Q: The target is a bacterial glutaredoxin domain-containing protein.

Target sequence: MTQPKQYIIYSTPTCGYCRLLKDWLTEQGVAFENVDVAMDPKRGQEMIQKTGQMGVPVSLITLADNREEIILGFDQRRIAALLGLPR

Starting nanobody: QVQLQESGGGLVQPGGSLRLSCAASGSISNIVWIGWYRQVPGKERELVATILFDGETGFADSARGRFTISRGNAKNTVYLQMNNLKPEDTAVYYCWSLEGPPNGEDTWGQGTQVTVSS

A model of the two together, with the target as the first chain:
């Protein structure tokens, strides 16, 4: 596994896929910051301005080489490939 | 350009109720978040309640259970129903909105005073 420099998840409390994503990352030992955009409108504004996205979950991942990756939804295959998560 | 107009503030006794309104006008087709902040003099503005484009609502702990937020149909009006008001709810209440992509621009109303006093 390649630990990212930063992993931000933009989410809401009632988002089922957001919970599944967070549960899966926790199981894989990947650290992340959860941002509840319904209760943090300034961070919601950052999400829109930085990513161009309104729907949750949105993953903003800063890799070890400082590349930023934006992943929409719970795209487990793509996240696993980015972080080298085999199983 | 978005414009926000608040109304409904005033003086009320503890335990009373007020209903704040926020009417959005102008370039409003891309508003995706709208809600209410409040500010006590000498403190930062704090979030009270929000409603997102998909209808999900958010409430500060101080408002949960006493306040409700709702959105009018085609008029892009948002209501904050405040029940069981307490002296610590005294503040200037601001309507706030956020546009979706690509702009992500926010807009603030002028504020309406709510005073809860015996």
């Amino acid at each position: 596994m390649t630990q990212p420099k930063q992993y931000i998840i933009y989410s809401t409390p009632t988002c089922g896929y957001c919970r599944l994503l967070k549960d899966w990352l926790t199981e894989q030992g990947v650290a992340f910051e959860n941002v509840d955009v319904a209760m943090d409108p300034k961070r919601g504004q950052e999400m829109i301005q930085k990513t161009g996205q309104m729907g949750v979950p949105v993953s903003l991942i800063t890799l070890a080489d400082n590349r930023e990756e934006i992943i929409l939804g719970f795209d487990q295959r793509r996240i696993a490939a980015l972080l080298g998560l085999p199983r | 350009q978005v414009q926000l107009q608040e109304s409904g503030g005033g003086l009320v006794q503890p335990g009373g109720s007020l209903r704040l309104s926020c009417a959005a006008s102008g370039s409003i087709s891309n508003i995706v978040w709208i809600g209410w902040y409040r500010q006590v003099p000498g403190k930062e503005r704090e979030l009270v309640a929000t409603i997102l484009f998909d209808g999900e609502t958010g409430f500060a702990d101080s408002a949960r259970g006493r306040f409700t937020i709702s959105r009018g149909n085609a008029k892009n009006t948002v209501y904050l129903q405040m029940n069981n008001l307490k002296p610590e709810d005294t503040a200037v209440y601001y309507c706030w909105s956020l546009e979706g992509p690509p702009n992500g621009e926010d807009t603030w109303g002028q504020g309406t005073q709510v005073t809860v006093s015996s």

A: All structures and binding outcomes here are computed predictions, not measurements.

Q: Numbering each chain sequentially, what does changing the binder's proline 101 to tyrosine in CDR3 do?

A: The starting design has no reliable pose, so the proline's contacts are unknown. The substitution is predicted to be advantageous and becomes the current lead. Tyr101 rests against target Gln49 and Gly52, its broad ring probably supplying a docking surface.

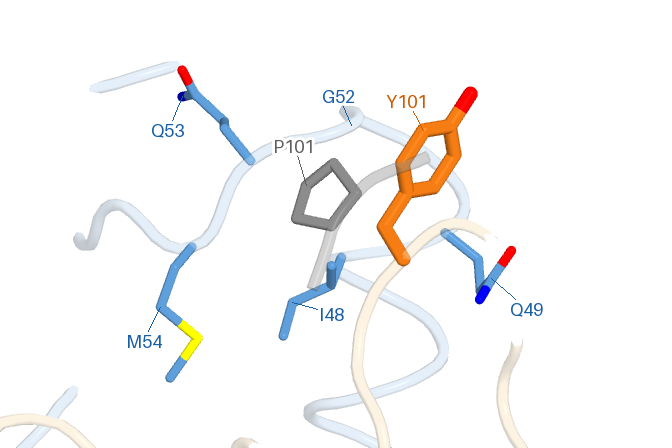
Proline 101 to tyrosine, old side chain gray and new orange, with target Ile48, Gln49, Gly52 and Met54 in blue. Each close-up shows one of several predicted models, with close polar atoms joined by dashes; the text counts only contacts that most of the models share.

Q: What about phenylalanine 53 to tyrosine in CDR2, with proline 102 to threonine in CDR3?

A: Phe53 lies against target Met54, and Pro102's backbone hydrogen-bonds to target Gln49. This candidate scores far below the current lead. It cannot be placed reliably, and neither substitution can be singled out.

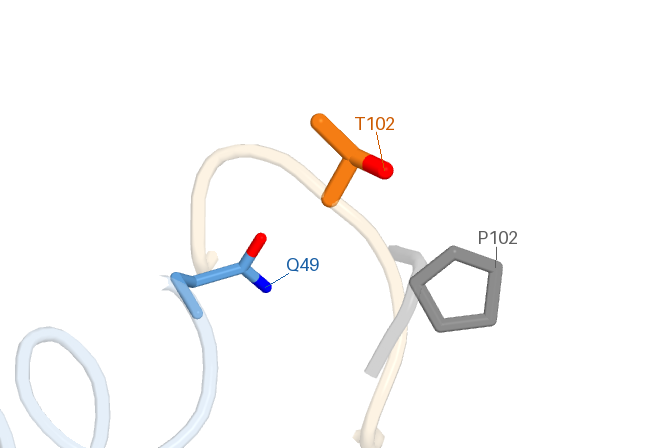
Proline 102 to threonine, overlaid on the earlier pose beside target Gln49.

Q: And glycine 100 to arginine with aspartate 106 to glutamate, both in CDR3?

A: Gly100's backbone hydrogen-bonds to target Gln49, while Asp106 has no consistent partner. The pair is predicted to be tolerated, scoring about level, so the current lead stays. Arg100 meets target Met54, and new contacts with target Thr12, Ala38 and Gln45 may offset the lost bond.

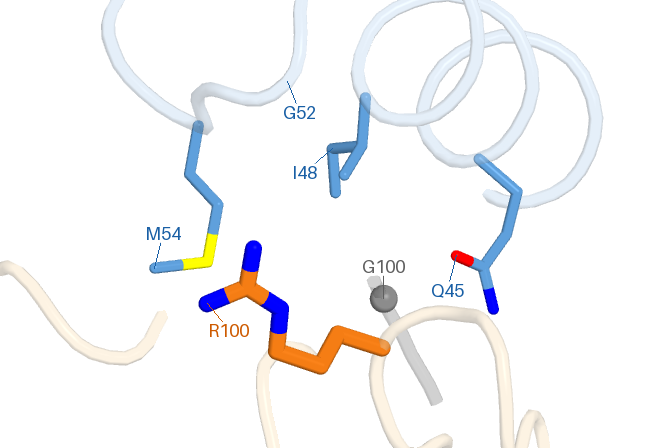
Glycine 100 to arginine, with target Gln45, Ile48 and Met54.

Q: What happens with asparagine 103 to aspartate?

A: This CDR3 asparagine only grazes target Gln49. The candidate is superior by the score and is carried forward. Asp103 makes no lasting contact, so the benefit may be indirect: binder Glu56 and the Tyr101 backbone gain hydrogen bonds to target Thr12 and Gln45, respectively.

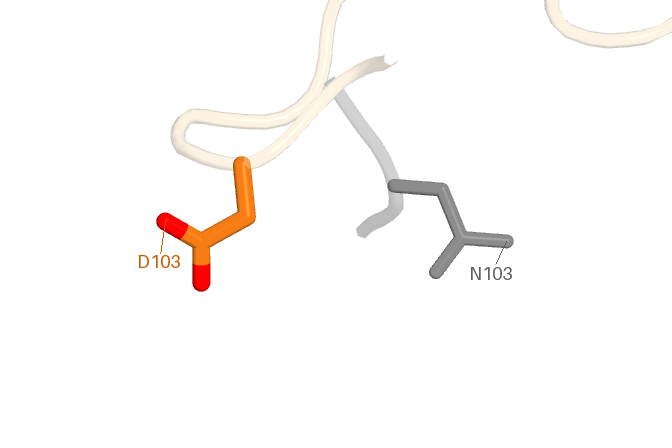
Asparagine 103 to aspartate, with the old binder overlaid on the new pose.

Q: How does tyrosine 101 to threonine fare?

A: Tyr101 bonds to target Gln45 through its backbone. The substitution is expected to hurt greatly. No dependable pose remains, which suggests that the ring matters too, since threonine offers the same backbone groups.

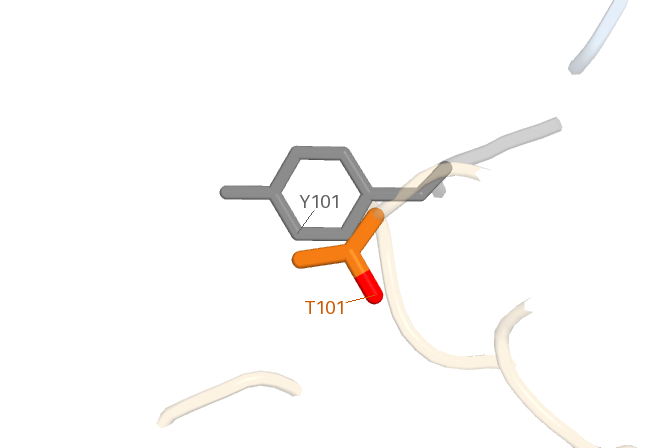
Tyrosine 101 to threonine, overlaid on the earlier pose.

Q: What about phenylalanine 53 to threonine, proline 102 to threonine and glycine 104 to aspartate?

A: On the target, Phe53 contacts Met54, Pro102 contacts Gln49, and Gly104 brushes Gln45. This candidate scores far above the current lead and replaces it. Thr102's backbone hydrogen-bonds to target Gln45 and Gln49, while Tyr101 loses its Gln45 bond. Binder Val32 and Tyr101 settle against target Ile48, and binder Asp54 against target Met54. Threonine has the backbone NH that proline lacks, which may help, but it also appears in the inferior Tyr53 candidate, so the credit stays with the trio.

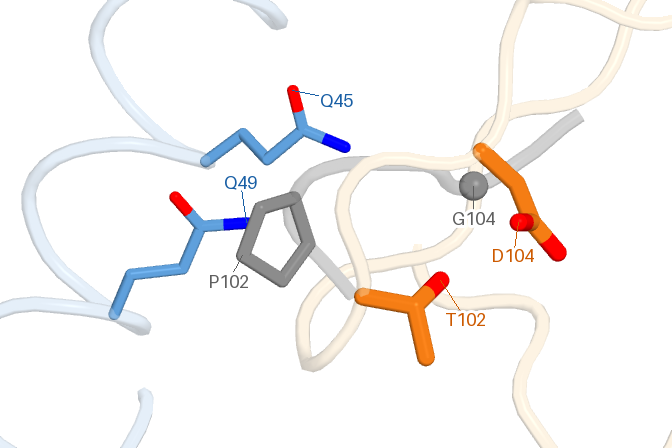
Proline 102 to threonine and glycine 104 to aspartate, with target Gln45 and Gln49.

Q: And glutamate 56 to threonine with phenylalanine 59 to methionine, in CDR2?

A: Glu56 touches target Thr12 and hydrogen-bonds to target Thr14, and Phe59 skims target Met39. The pair is expected to help and joins the current lead. Thr56 keeps only the Thr12 contact and Met59 remains peripheral, so the contacts do not explain the gain.

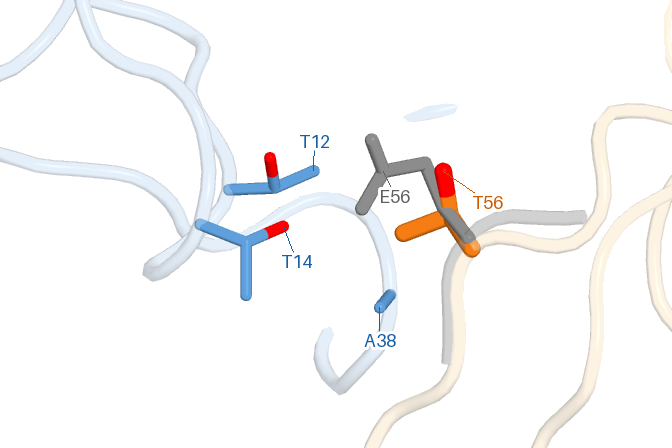
Glutamate 56 to threonine, with target Thr12, Thr14 and Ala38.

Q: What of leucine 98 to arginine, glutamate 99 to glutamine and glycine 100 to glutamate?

A: In CDR3, Leu98 covers target Pro41 and Gln45, and the backbones of Glu99 and Gly100 bond to target Gln45 and Gln49, respectively. The set is predicted to be severely damaging. Arg98 adds a hydrogen bond to Gln45, but binder positions 100 and 102 lose theirs. The loop probably shifts, and arginine beside target Lys42 may add repulsion.

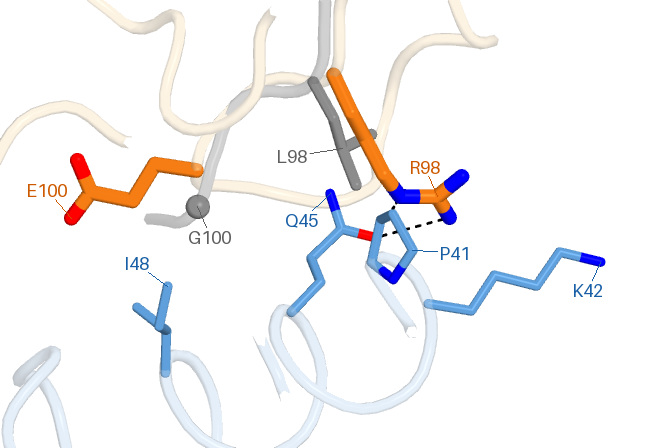
Leucine 98 to arginine and glycine 100 to glutamate, with target Pro41, Lys42, Gln45 and Ile48.

Q: What does glycine 100 to serine do alone?

A: Gly100 supplies a backbone bond to target Gln49. Serine is inferior by the score. It touches target Ile48 instead, and binder Leu52 and Asp54 leave target Met54. Glycine may allow a backbone shape that this version of the loop prefers.

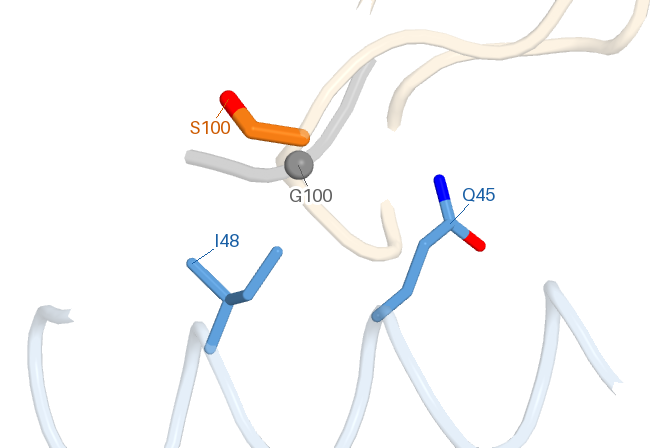
Glycine 100 to serine, with target Gln45 and Ile48.

Q: How about aspartate 54 to threonine, glycine 100 to lysine and aspartate 104 to tyrosine?

A: On the target, Asp54 contacts Met54, Gly100 bonds to Gln49, and Asp104 grazes Gln45. The candidate scores below the current lead. Thr54 retains its contact and Lys100 meets target Ile48, but binder positions 100 and 102 both release Gln49, a plausible cause.

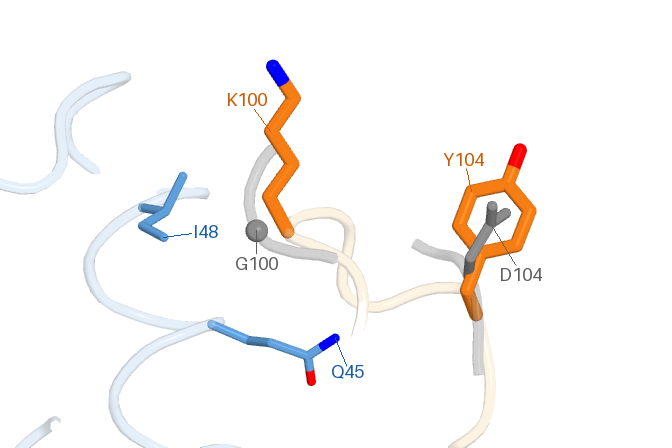
Glycine 100 to lysine and aspartate 104 to tyrosine, with target Gln45 and Ile48.

Q: And leucine 52 to phenylalanine with tyrosine 101 to tryptophan?

A: Leu52, in CDR2, sits against target Ala38 and Met54, and Tyr101 against target Ile48. This pair is far inferior by the score. Phe52 trades Met54 for target Val37, while Trp101 spreads over target Ile48, Gly52 and Met54. The larger rings may distort the fit despite touching more.

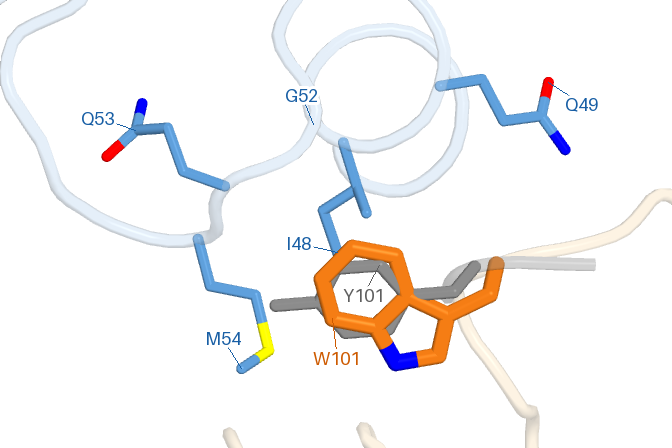
Tyrosine 101 to tryptophan, with target Ile48, Gly52 and Met54.

Q: What happens with tryptophan 33 to valine in CDR1?

A: Trp33 hydrogen-bonds to the backbone of target Val37 and lies along the target helix at Pro41, Gly44, Gln45 and Ile48. The substitution is predicted to be very damaging. Val33 scarcely reaches Pro41, and apparently replaces neither the indole's broad face nor its hydrogen-bond donor.

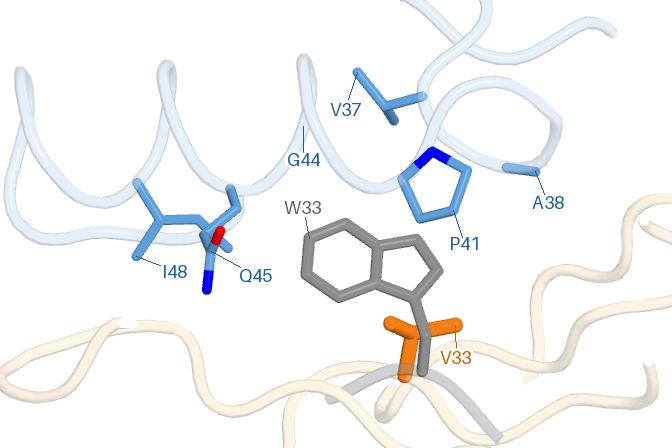
Tryptophan 33 to valine, with target Val37, Pro41, Gly44, Gln45 and Ile48.

Q: What about glycine 58 to serine, glycine 100 to leucine and threonine 102 to arginine?

A: Gly58, in CDR2, lightly touches target Ala38 and Met39. Gly100 and Thr102 make backbone bonds to target Gln49, and Thr102 also to target Gln45. Together the substitutions are expected to hurt greatly. Ser58 gains a hydrogen bond to target Asp36, but those CDR3 bonds disappear, as does Val32 and Tyr101 packing against target Ile48. The losses probably outweigh the gain.

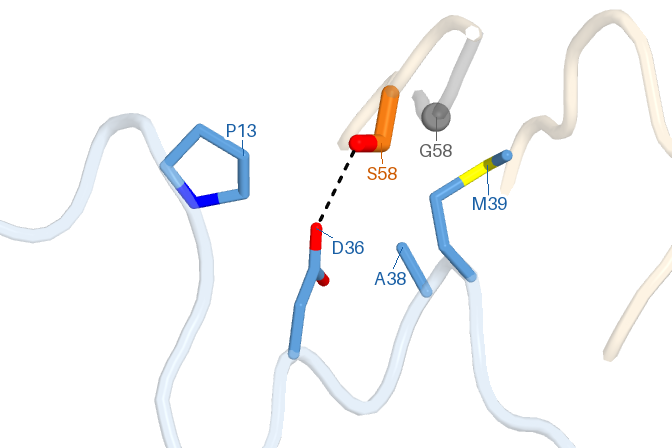
Glycine 58 to serine, with target Pro13, Asp36, Ala38 and Met39.

Q: How do valine 32 to glutamate, aspartate 103 to glutamate and aspartate 106 to asparagine fare?

A: Val32, in CDR1, contacts target Ile48 and Met54, Asp103 skims target Gln49, and Asp106 now forms a salt bridge with target Lys42. The candidate scores below the current lead. Glu32 loses Ile48 and Asn106 loses the bridge. Both adding charge at a hydrophobic patch and removing it beside a lysine could contribute.

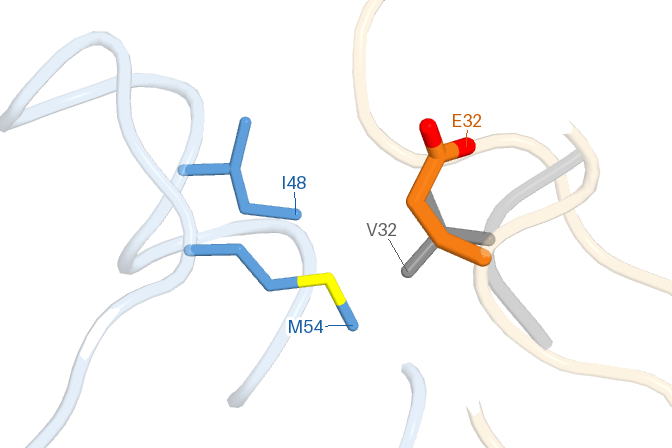
Valine 32 to glutamate, with target Ile48 and Met54.

Q: And leucine 52 to phenylalanine with aspartate 54 to asparagine?

A: Both binder residues touch target Met54, and Leu52 also target Ala38. The pair is predicted to be damaging. Phe52 moves to target Val37 and Asn54 has no stable partner. Both candidates carrying Phe52 lose its Met54 contact, suggesting that leucine fits better, though neither isolates it.

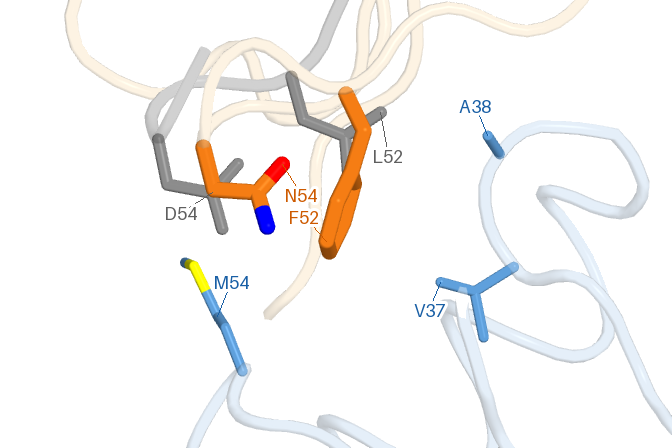
Leucine 52 to phenylalanine and aspartate 54 to asparagine, with target Val37, Ala38 and Met54.

Q: What does aspartate 106 to asparagine do alone?

A: Asp106 pairs with target Lys42. The substitution is expected to hurt. Asparagine is similar in size but neutral, so the lost salt bridge is the likely cause, although binder Thr102 also loses its bond to target Gln49.

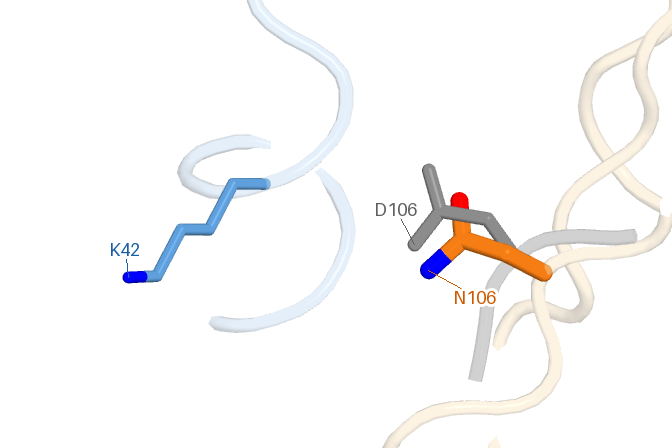
Aspartate 106 to asparagine, with target Lys42.

Q: What about glycine 58 to leucine?

A: Gly58 just reaches target Ala38 and Met39. Leucine scores far below the current lead. No reliable pose emerges, perhaps because a bulky side chain has no room against that target loop.

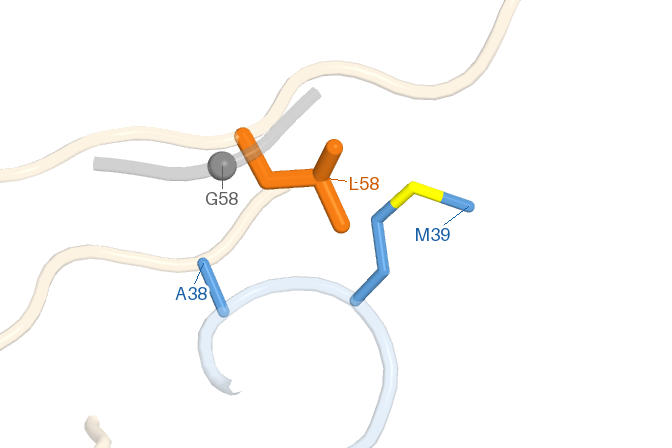
Glycine 58 to leucine, overlaid on the earlier pose beside target Ala38 and Met39.

Q: Which design is best overall?

A: The one carrying Thr53, Thr56, Met59, Tyr101, Thr102, Asp103 and Asp104. It scores far above the start, and its interface is confidently predicted.

Its sequence: QVQLQESGGGLVQPGGSLRLSCAASGSISNIVWIGWYRQVPGKERELVATILTDGTTGMADSARGRFTISRGNAKNTVYLQMNNLKPEDTAVYYCWSLEGYTDDEDTWGQGTQVTVSS

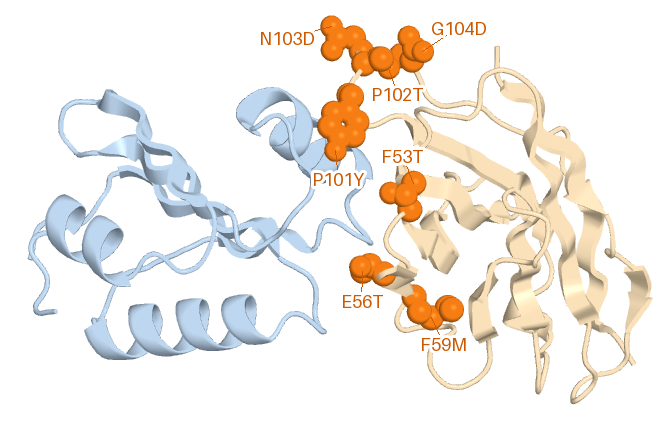
The final complex, target pale blue and binder pale orange, with changed side chains as orange spheres.

Q: What does this target want from a binder?

A: The predictions favor hydrophobic cover for the target's Pro41, Ile48 and Met54. On the binder, that means tryptophan at 33, which also bonds to the target backbone, and tyrosine at 101. Aliphatic residues at 32, 52 and 98 seem suitable too, though they are only changed in combination.

For polar contacts, the predictions favor an acidic residue at 106 facing target Lys42, and a CDR3 backbone from 99 to 102 that bonds to target Gln45 and Gln49, with glycine at 100 and threonine at 102.

They disfavor small residues at 33 or 101, bulk at 58 and probably 52, and neutralizing 106. Arginine at 100 is tolerated in an earlier pairing, but once the loop carries Thr102, every candidate replacing Gly100 scores lower.